# Shaping a Minibinder for a Bacterial Group-Specific Protein

The surface covered by this 92-residue minibinder spanned strands, helices and loops of its target, a bacterial group-specific protein, and mixed hydrophobic side chains with charged ones.

Target sequence: MEYVYHMVPEKLKGEYLIPLNELKRLYPSLYGDYIQKYKDHPQRENLLTRKIPKLECLWNDVVHFLPLHPYEIYKALLEIGVNIHTNKLFYKIPISALKGQCMAIYKYSKHNWGEPNSELKECEIEFINFNEYKELKQLNTYTREYYRDEYKNGRRFGMFHLIPHVLVKGKVEVKHIEIINWSIDPVTD

Starting binder sequence: GTFQIYSFPLEEEDVGDDDLIDFIYVMMYAISQLPEGSPLFDAALAAFLRGKDDPDLRERMNAILDEFFERNPDPTLEQIRALNEELVREAQ

Predicted starting complex, target first:
Amino acid sequence: MEYVYHMVPEKLKGEYLIPLNELKRLYPSLYGDYIQKYKDHPQRENLLTRKIPKLECLWNDVVHFLPLHPYEIYKALLEIGVNIHTNKLFYKIPISALKGQCMAIYKYSKHNWGEPNSELKECEIEFINFNEYKELKQLNTYTREYYRDEYKNGRRFGMFHLIPHVLVKGKVEVKHIEIINWSIDPVTD
Amino acid sequence: GTFQIYSFPLEEEDVGDDDLIDFIYVMMYAISQLPEGSPLFDAALAAFLRGKDDPDLRERMNAILDEFFERNPDPTLEQIRALNEELVREAQ
């Protein structure tokens, strides 16, 4: 069984994960304040209009999932010496729970590593079926190097930077999904 | 009530922002349950903006949120309304 992962807000154990742009339609005032985070970074402001080829929607019209067990991120940050919380929760969603939803993987290209607002190329997006999906086994070397460089230079950095995304159209039900802690080594029995 | 989480793209989560991100998720949920344009909706939005910008206020508001959801794991709309009223008072 293969899995995808998504952060759990500490206080809010919700029933659905909803694409961010649904907030714009239902609650425009909240959306307006929320998107100010994007305006603090000019490169991020273009994400609001970033189109996803093949899915024919915007970057914020899909739910973004982590295709890597979050322990691999925790372990890498801990090894570098970053001061991190040991208690961070993730939904662990079997890919079979997403059967029937339109899904794709965003692979990340080197062209996007310094330019997060660049337009996506068709070759960076591939449709996937739940049967074809394979979760990543380890954190890639480029993300590890990014963590080291940013930490060495005292900069704030994104913990999911340069990791592929699994993109899912529509809302995803999480009411009965297992919740894991990223600091606990997955059992390999 | 159905809890809905408005999902952020992965690159939005910086190391060390957990407290602020959790606050934003929970406040977006709580305010979203109010009639848009009502006096309480507007007051709750103002309280949210103050808590977003003020770490000390945010800590006190998070304490209210923690206690509320611990006591009310499946809150009614009336309980969420009372929660918003308490958060507004704290943010004054």

All structures were predictions, and each verdict on binding was computed from the modelled interface, not measured. Every candidate was built from, and compared with, the best design so far, called the template.

## 1. Asp22Glu

Asp22Glu, in the binder's first helix, was predicted to boost binding. Aspartate had formed a salt bridge with target Lys11 and a hydrogen bond to the backbone of target Glu10, but lay near that residue's negative charge. Glutamate kept both bonds and added packing on target Pro9 and Lys11, plus a hydrogen bond to the latter's backbone. Its extra methylene probably positioned the carboxylate with less repulsion. This candidate became the template.

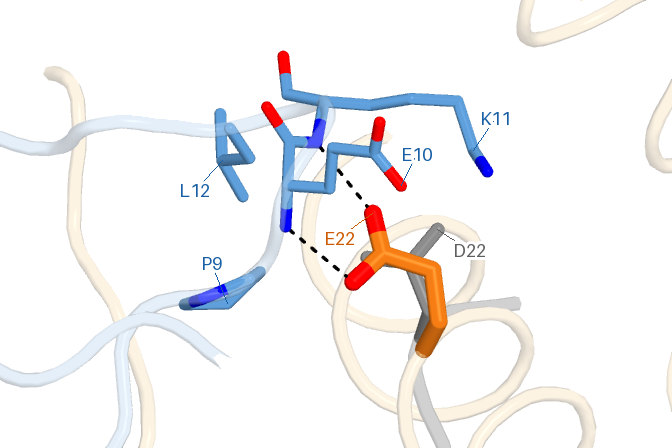
Asp22Glu is shown with the old side chain gray, the new one orange, and target Pro9, Glu10, Lys11 and Leu12 blue. The close-ups each come from a single predicted structure, whose polar contacts are dashed; only those that persist from model to model count as bonds in the text.

## 2. Gln4Tyr + Glu22Asp

The predicted effect of Gln4Tyr + Glu22Asp was negative. Tyrosine, on the binder's strand, added target Tyr16 to an existing contact with Ile18, but the restored aspartate held only its hydrogen bond to the target Glu10 backbone. Given the first candidate, the shorter acid was the likelier cause. Neither mutation was kept.

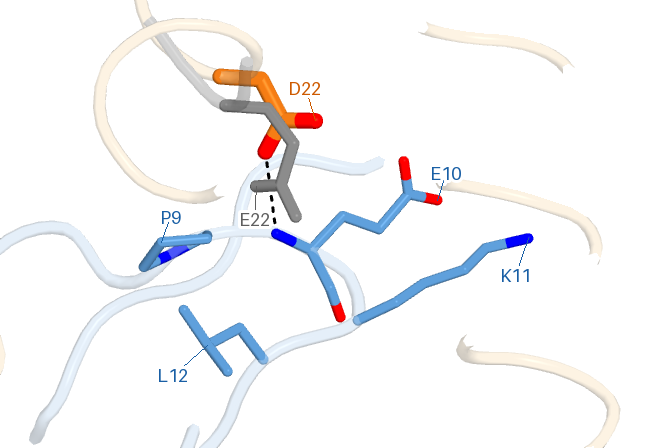
Glu22Asp is shown beside target Pro9, Glu10 and Lys11.

## 3. Gly1Arg

Gly1Arg, at the binder's amino terminus, left predicted binding about the same. Glycine had only grazed target Glu15, and arginine found no lasting partner, perhaps because a mobile chain end holds a salt bridge poorly. The template stood.

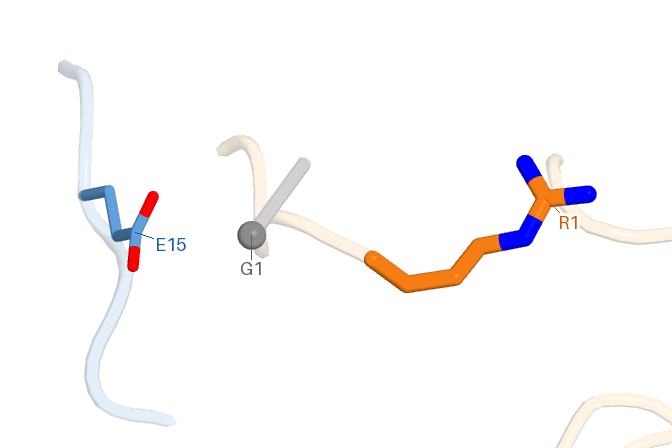
Gly1Arg is shown with target Glu15.

## 4. Leu10Ser + Phe69Arg

Leu10Ser + Phe69Arg was predicted to diminish binding greatly. Leucine, in the binder's long loop, had rested against target Phe160 and His165, while phenylalanine, in the third helix, had lain against target Lys11. Both mutations traded hydrophobic surface for polar groups, but no reliable pose emerged, and their effects could not be separated. The pair was discarded.

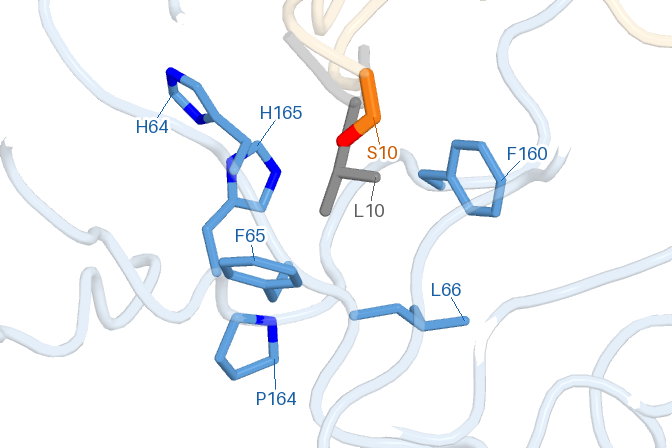
Leu10Ser is shown among target His64, Phe65, Leu66, Phe160 and His165.

## 5. Gly1Ser + Asp18Ser + Phe69Gln

For Gly1Ser + Asp18Ser + Phe69Gln, the predicted effect was strongly negative, and the template was retained. The binder could not be placed with confidence. Its Asp18, in the first helix, had touched target His85 and formed a salt bridge with target Lys88, which neutral serine cannot reproduce. Removing the ring beside target Lys11 may also have hurt, whereas the terminal glycine had little contact to lose.

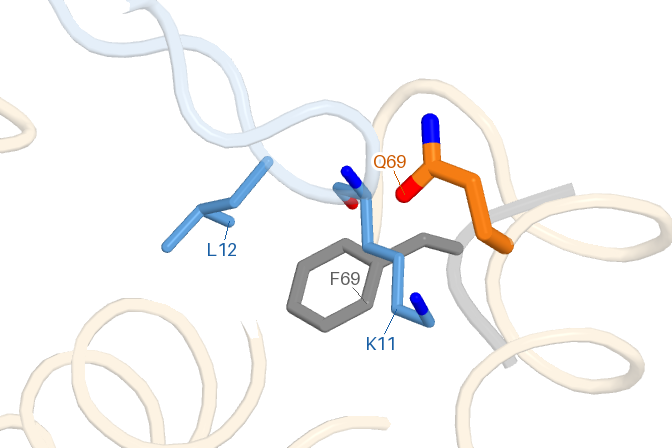
Phe69Gln is shown near target Lys11 and Leu12.

## 6. Ile5Thr + Phe8Ile

Ile5Thr + Phe8Ile had a negative predicted effect and was set aside. Threonine preserved the binder strand's backbone pairing with target Tyr16 and Ile18, but lost contact with target Tyr91 and exchanged packing on Gly14 for a hydrogen bond. In the loop, binder Ile8 still met target Tyr34. A smaller, polar residue plausibly suited the hydrophobic surroundings of position 5 less well, although neither mutation was tested alone.

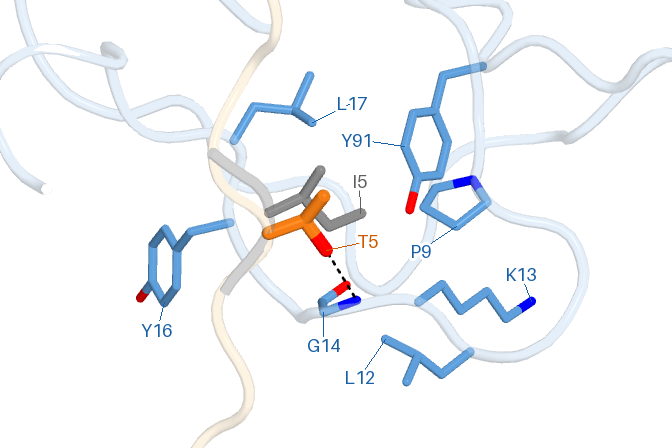
Ile5Thr is shown with target Pro9, Gly14, Leu17 and Tyr91.

## 7. Ser32Thr

Ser32Thr, in the first helix, had a positive predicted effect and was carried forward. Both residues lay against target Tyr27 and hydrogen-bonded to it through their backbone, so the contacts did not explain the gain. Threonine's added methyl group may have made the fit snugger.

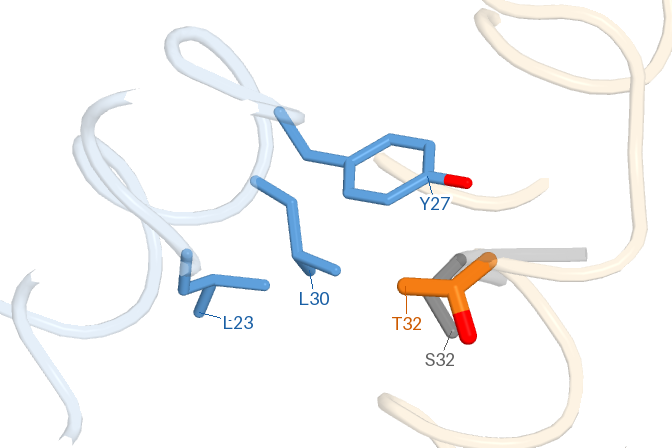
Ser32Thr is shown beside target Leu23, Tyr27 and Leu30.

## 8. Lys52Ile

Lys52Ile, in the second helix, was predicted to diminish binding sharply and was dropped. Lysine had donated a hydrogen bond to the backbone of target Asp33. Isoleucine's side chain cannot do so, and its β-branched shape may have fitted this helical site poorly. Without a trustworthy pose, the explanation remained tentative.

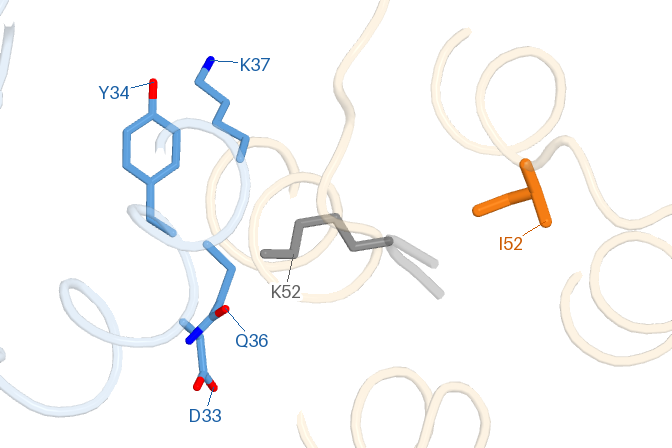
Lys52Ile, laid onto the earlier design's pose, is shown with target Asp33, Tyr34 and Lys37.

## 9. Glu12Lys + Asp14Leu + Glu36His

Together, the loop mutations Glu12Lys + Asp14Leu + Glu36His were predicted to diminish binding. Binder position 12 lost its salt bridge to target Lys37, and position 14 lost those to target Arg44 and Arg156. Both kept their packing, and histidine added contact with target Pro28. Removing two acids and adding a positive charge near these basic residues probably cost more than was gained. The template stayed unchanged.

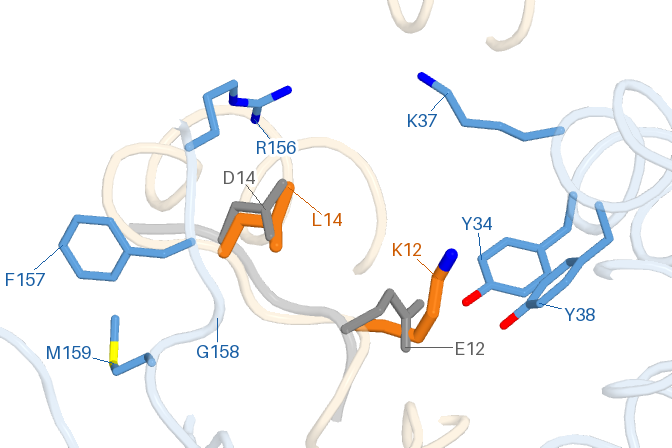
Asp14Leu and Glu12Lys are shown with target Lys37, Tyr38, Arg156 and Phe157.

## 10. Thr2Tyr + Tyr6His

The predicted effect of Thr2Tyr + Tyr6His was negative, so neither was adopted. Near the binder's terminus, threonine had leaned on target Glu15, whereas tyrosine merely brushed that area. On the strand, the new histidine exchanged a faint contact with target Ile18 for packing and a hydrogen bond with target His6. An added hydrogen bond thus did not guarantee a better candidate.

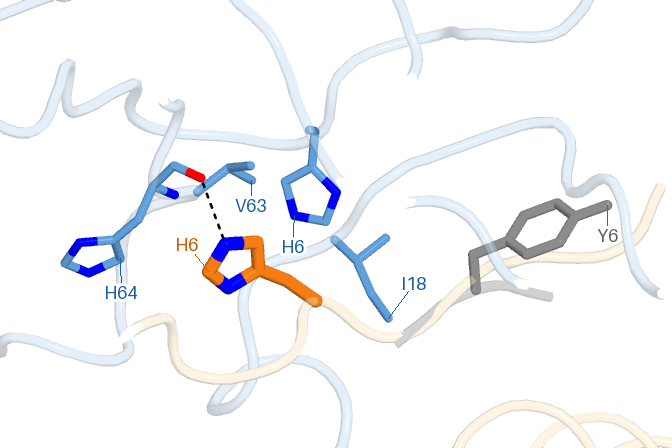
Tyr6His is shown near target His6, Ile18, Val63 and His64, with the old binder laid onto the new pose.

## 11. Asp14Trp + Lys52Leu

Asp14Trp + Lys52Leu was predicted to boost binding, and both entered the template. Tryptophan gave up aspartate's salt bridges but spread across target Arg156, Phe157 and Gly158. Leucine traded lysine's hydrogen bond for packing on target Tyr34 and Lys37, and binder Phe48 also reached that tyrosine.

Neither mutation could be credited alone, but the lost polar bonds were evidently replaceable. Shape may explain the contrast with earlier candidates: a broad ring covers more than leucine did at position 14, and leucine suits a helix better than the isoleucine tried at position 52.

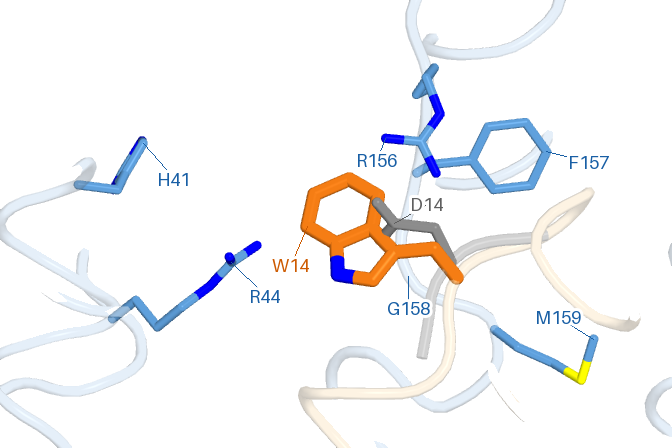
Asp14Trp is shown with target Arg44, Arg156, Phe157 and Gly158.

## 12. Tyr6Phe

The predicted effect of Tyr6Phe was neutral. Phenylalanine kept this strand position's contacts with target Ile18, Glu22 and Leu23 and extended them to Leu26 and Tyr27, without clear benefit. The hydroxyl group appeared dispensable, but the template kept tyrosine.

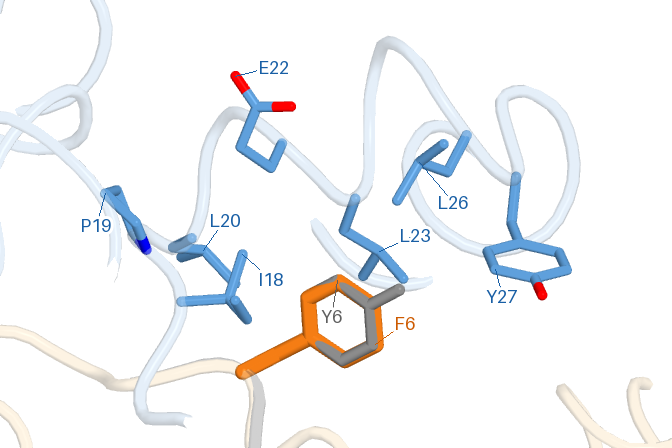
Tyr6Phe is shown among target Ile18, Glu22, Leu23, Leu26 and Tyr27.

## 13. Trp14Phe

Trp14Phe made no appreciable difference to predicted binding. The smaller ring covered the same target loop residues, Arg156, Phe157 and Gly158, suggesting that a flat aromatic face sufficed. Tryptophan remained in the template.

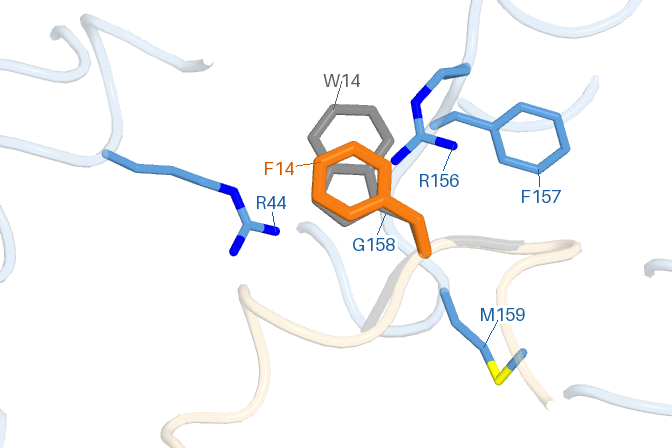
Trp14Phe is shown beside target Arg156, Phe157 and Gly158.

## 14. Ile5Trp + Leu10Tyr + Glu12Phe

Ile5Trp + Leu10Tyr + Glu12Phe had a strongly negative predicted effect and was rejected. The binder shifted, and its position 5 lost backbone pairing with target Tyr16 and Ile18. Position 10 left target Phe160 and His165 for His64, while position 12 lost its hydrogen bond to target Tyr38. One or more of the large rings probably could not fit the original arrangement.

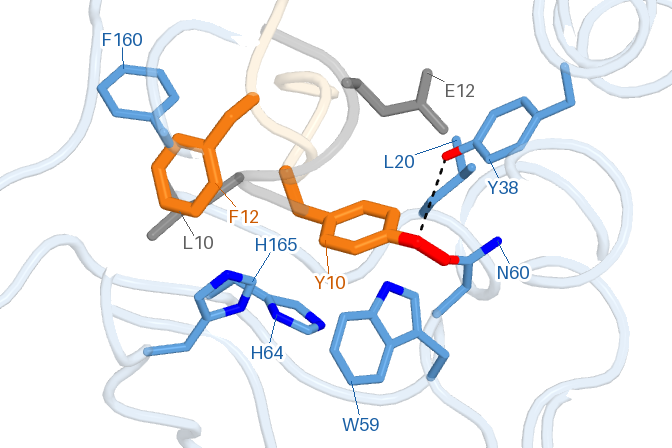
Leu10Tyr and Glu12Phe are shown with target Tyr38, His64, Phe160 and His165, the old binder laid onto the new pose.

## 15. Phe8Leu + Glu13Val

With Phe8Leu + Glu13Val, both in the long loop, the predicted effect was positive, and the pair was kept. Valine lost glutamate's salt bridge to target Lys88 but retained packing on target Met7 and Phe160. It also settled against target Met159, preserving their backbone hydrogen bond. Leucine still touched target Tyr34, though not Leu20 in this model. A nonpolar side chain plausibly suited the methionine-rich patch, but either mutation could have contributed.

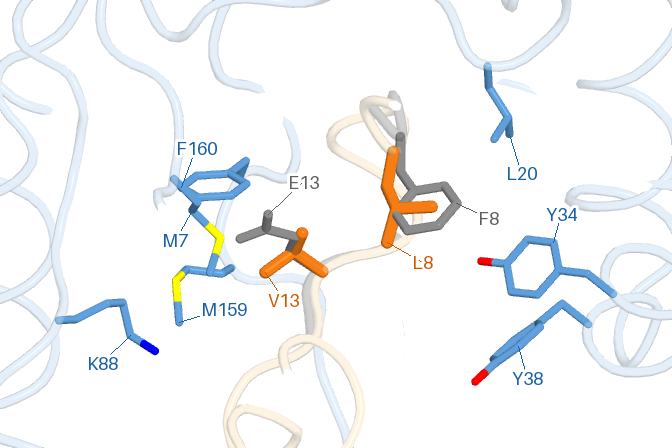
Glu13Val and Phe8Leu are shown with target Met7, Leu20, Tyr34, Lys88, Met159 and Phe160.

## 16. Phe3Lys + Asn62His + Phe69Tyr

Phe3Lys + Asn62His + Phe69Tyr was predicted to boost binding, and all three were retained. Lysine, just before the binder's strand, kept the backbone pairing and added packing on target Glu15, whose charge may have attracted it, although no salt bridge appeared. In the third helix, position 62 still only skimmed target Lys11, and tyrosine lay against that lysine as phenylalanine had. These modest contact changes did not single out a cause.

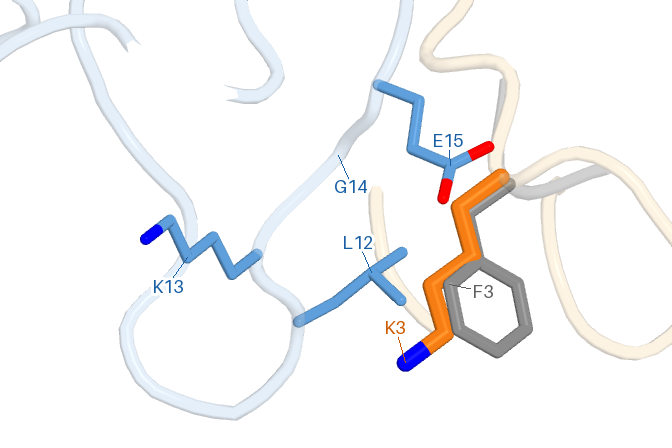
Phe3Lys is shown alongside target Leu12, Lys13, Gly14 and Glu15.

## The resulting design

Candidate 16 was the best overall, with predicted binding far better than the start's. It carried Phe3Lys + Phe8Leu + Glu13Val + Asp14Trp + Asp22Glu + Ser32Thr + Lys52Leu + Asn62His + Phe69Tyr, and its interface was modelled with confidence.

Final binder sequence: GTKQIYSLPLEEVWVGDDDLIEFIYVMMYAITQLPEGSPLFDAALAAFLRGLDDPDLRERMHAILDEFYERNPDPTLEQIRALNEELVREAQ

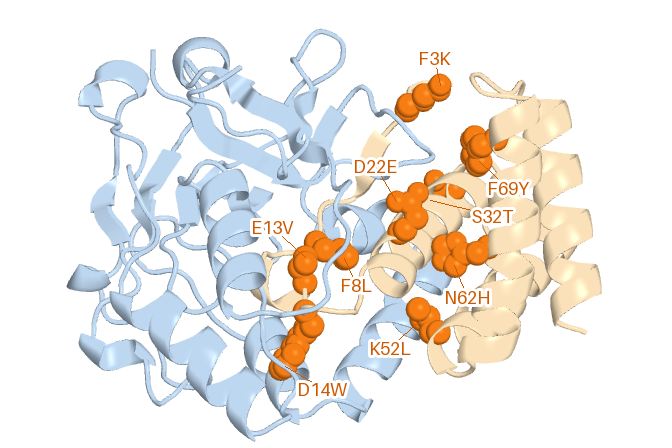
The final complex is shown with the target pale blue, the binder pale orange, and side chains that differ from the start as orange spheres.

The predictions favored a binder anchored by backbone pairing in two places: its positions 3, 5 and 7 along target Glu15 to Ile18, and its positions 13 and 15 against target Met159 and Phe157. Around these anchors, they favored aliphatic side chains at binder positions 5, 10 and 13 and a hydrophobic aromatic ring at 6 and 14. In the binder's helices, single mutations supported Glu22, reaching target Glu10 and Lys11, and Thr32, beside target Tyr27. Combined mutations supported binder Leu52 against target Tyr34 and a ring at position 69 against target Lys11.

The predictions disfavored isoleucine at binder position 52. They also disfavored combinations that put small polar residues or bulky rings at 5 or 10, removed the ring at 69, or replaced the acids at 12 or 18, which faced basic target residues.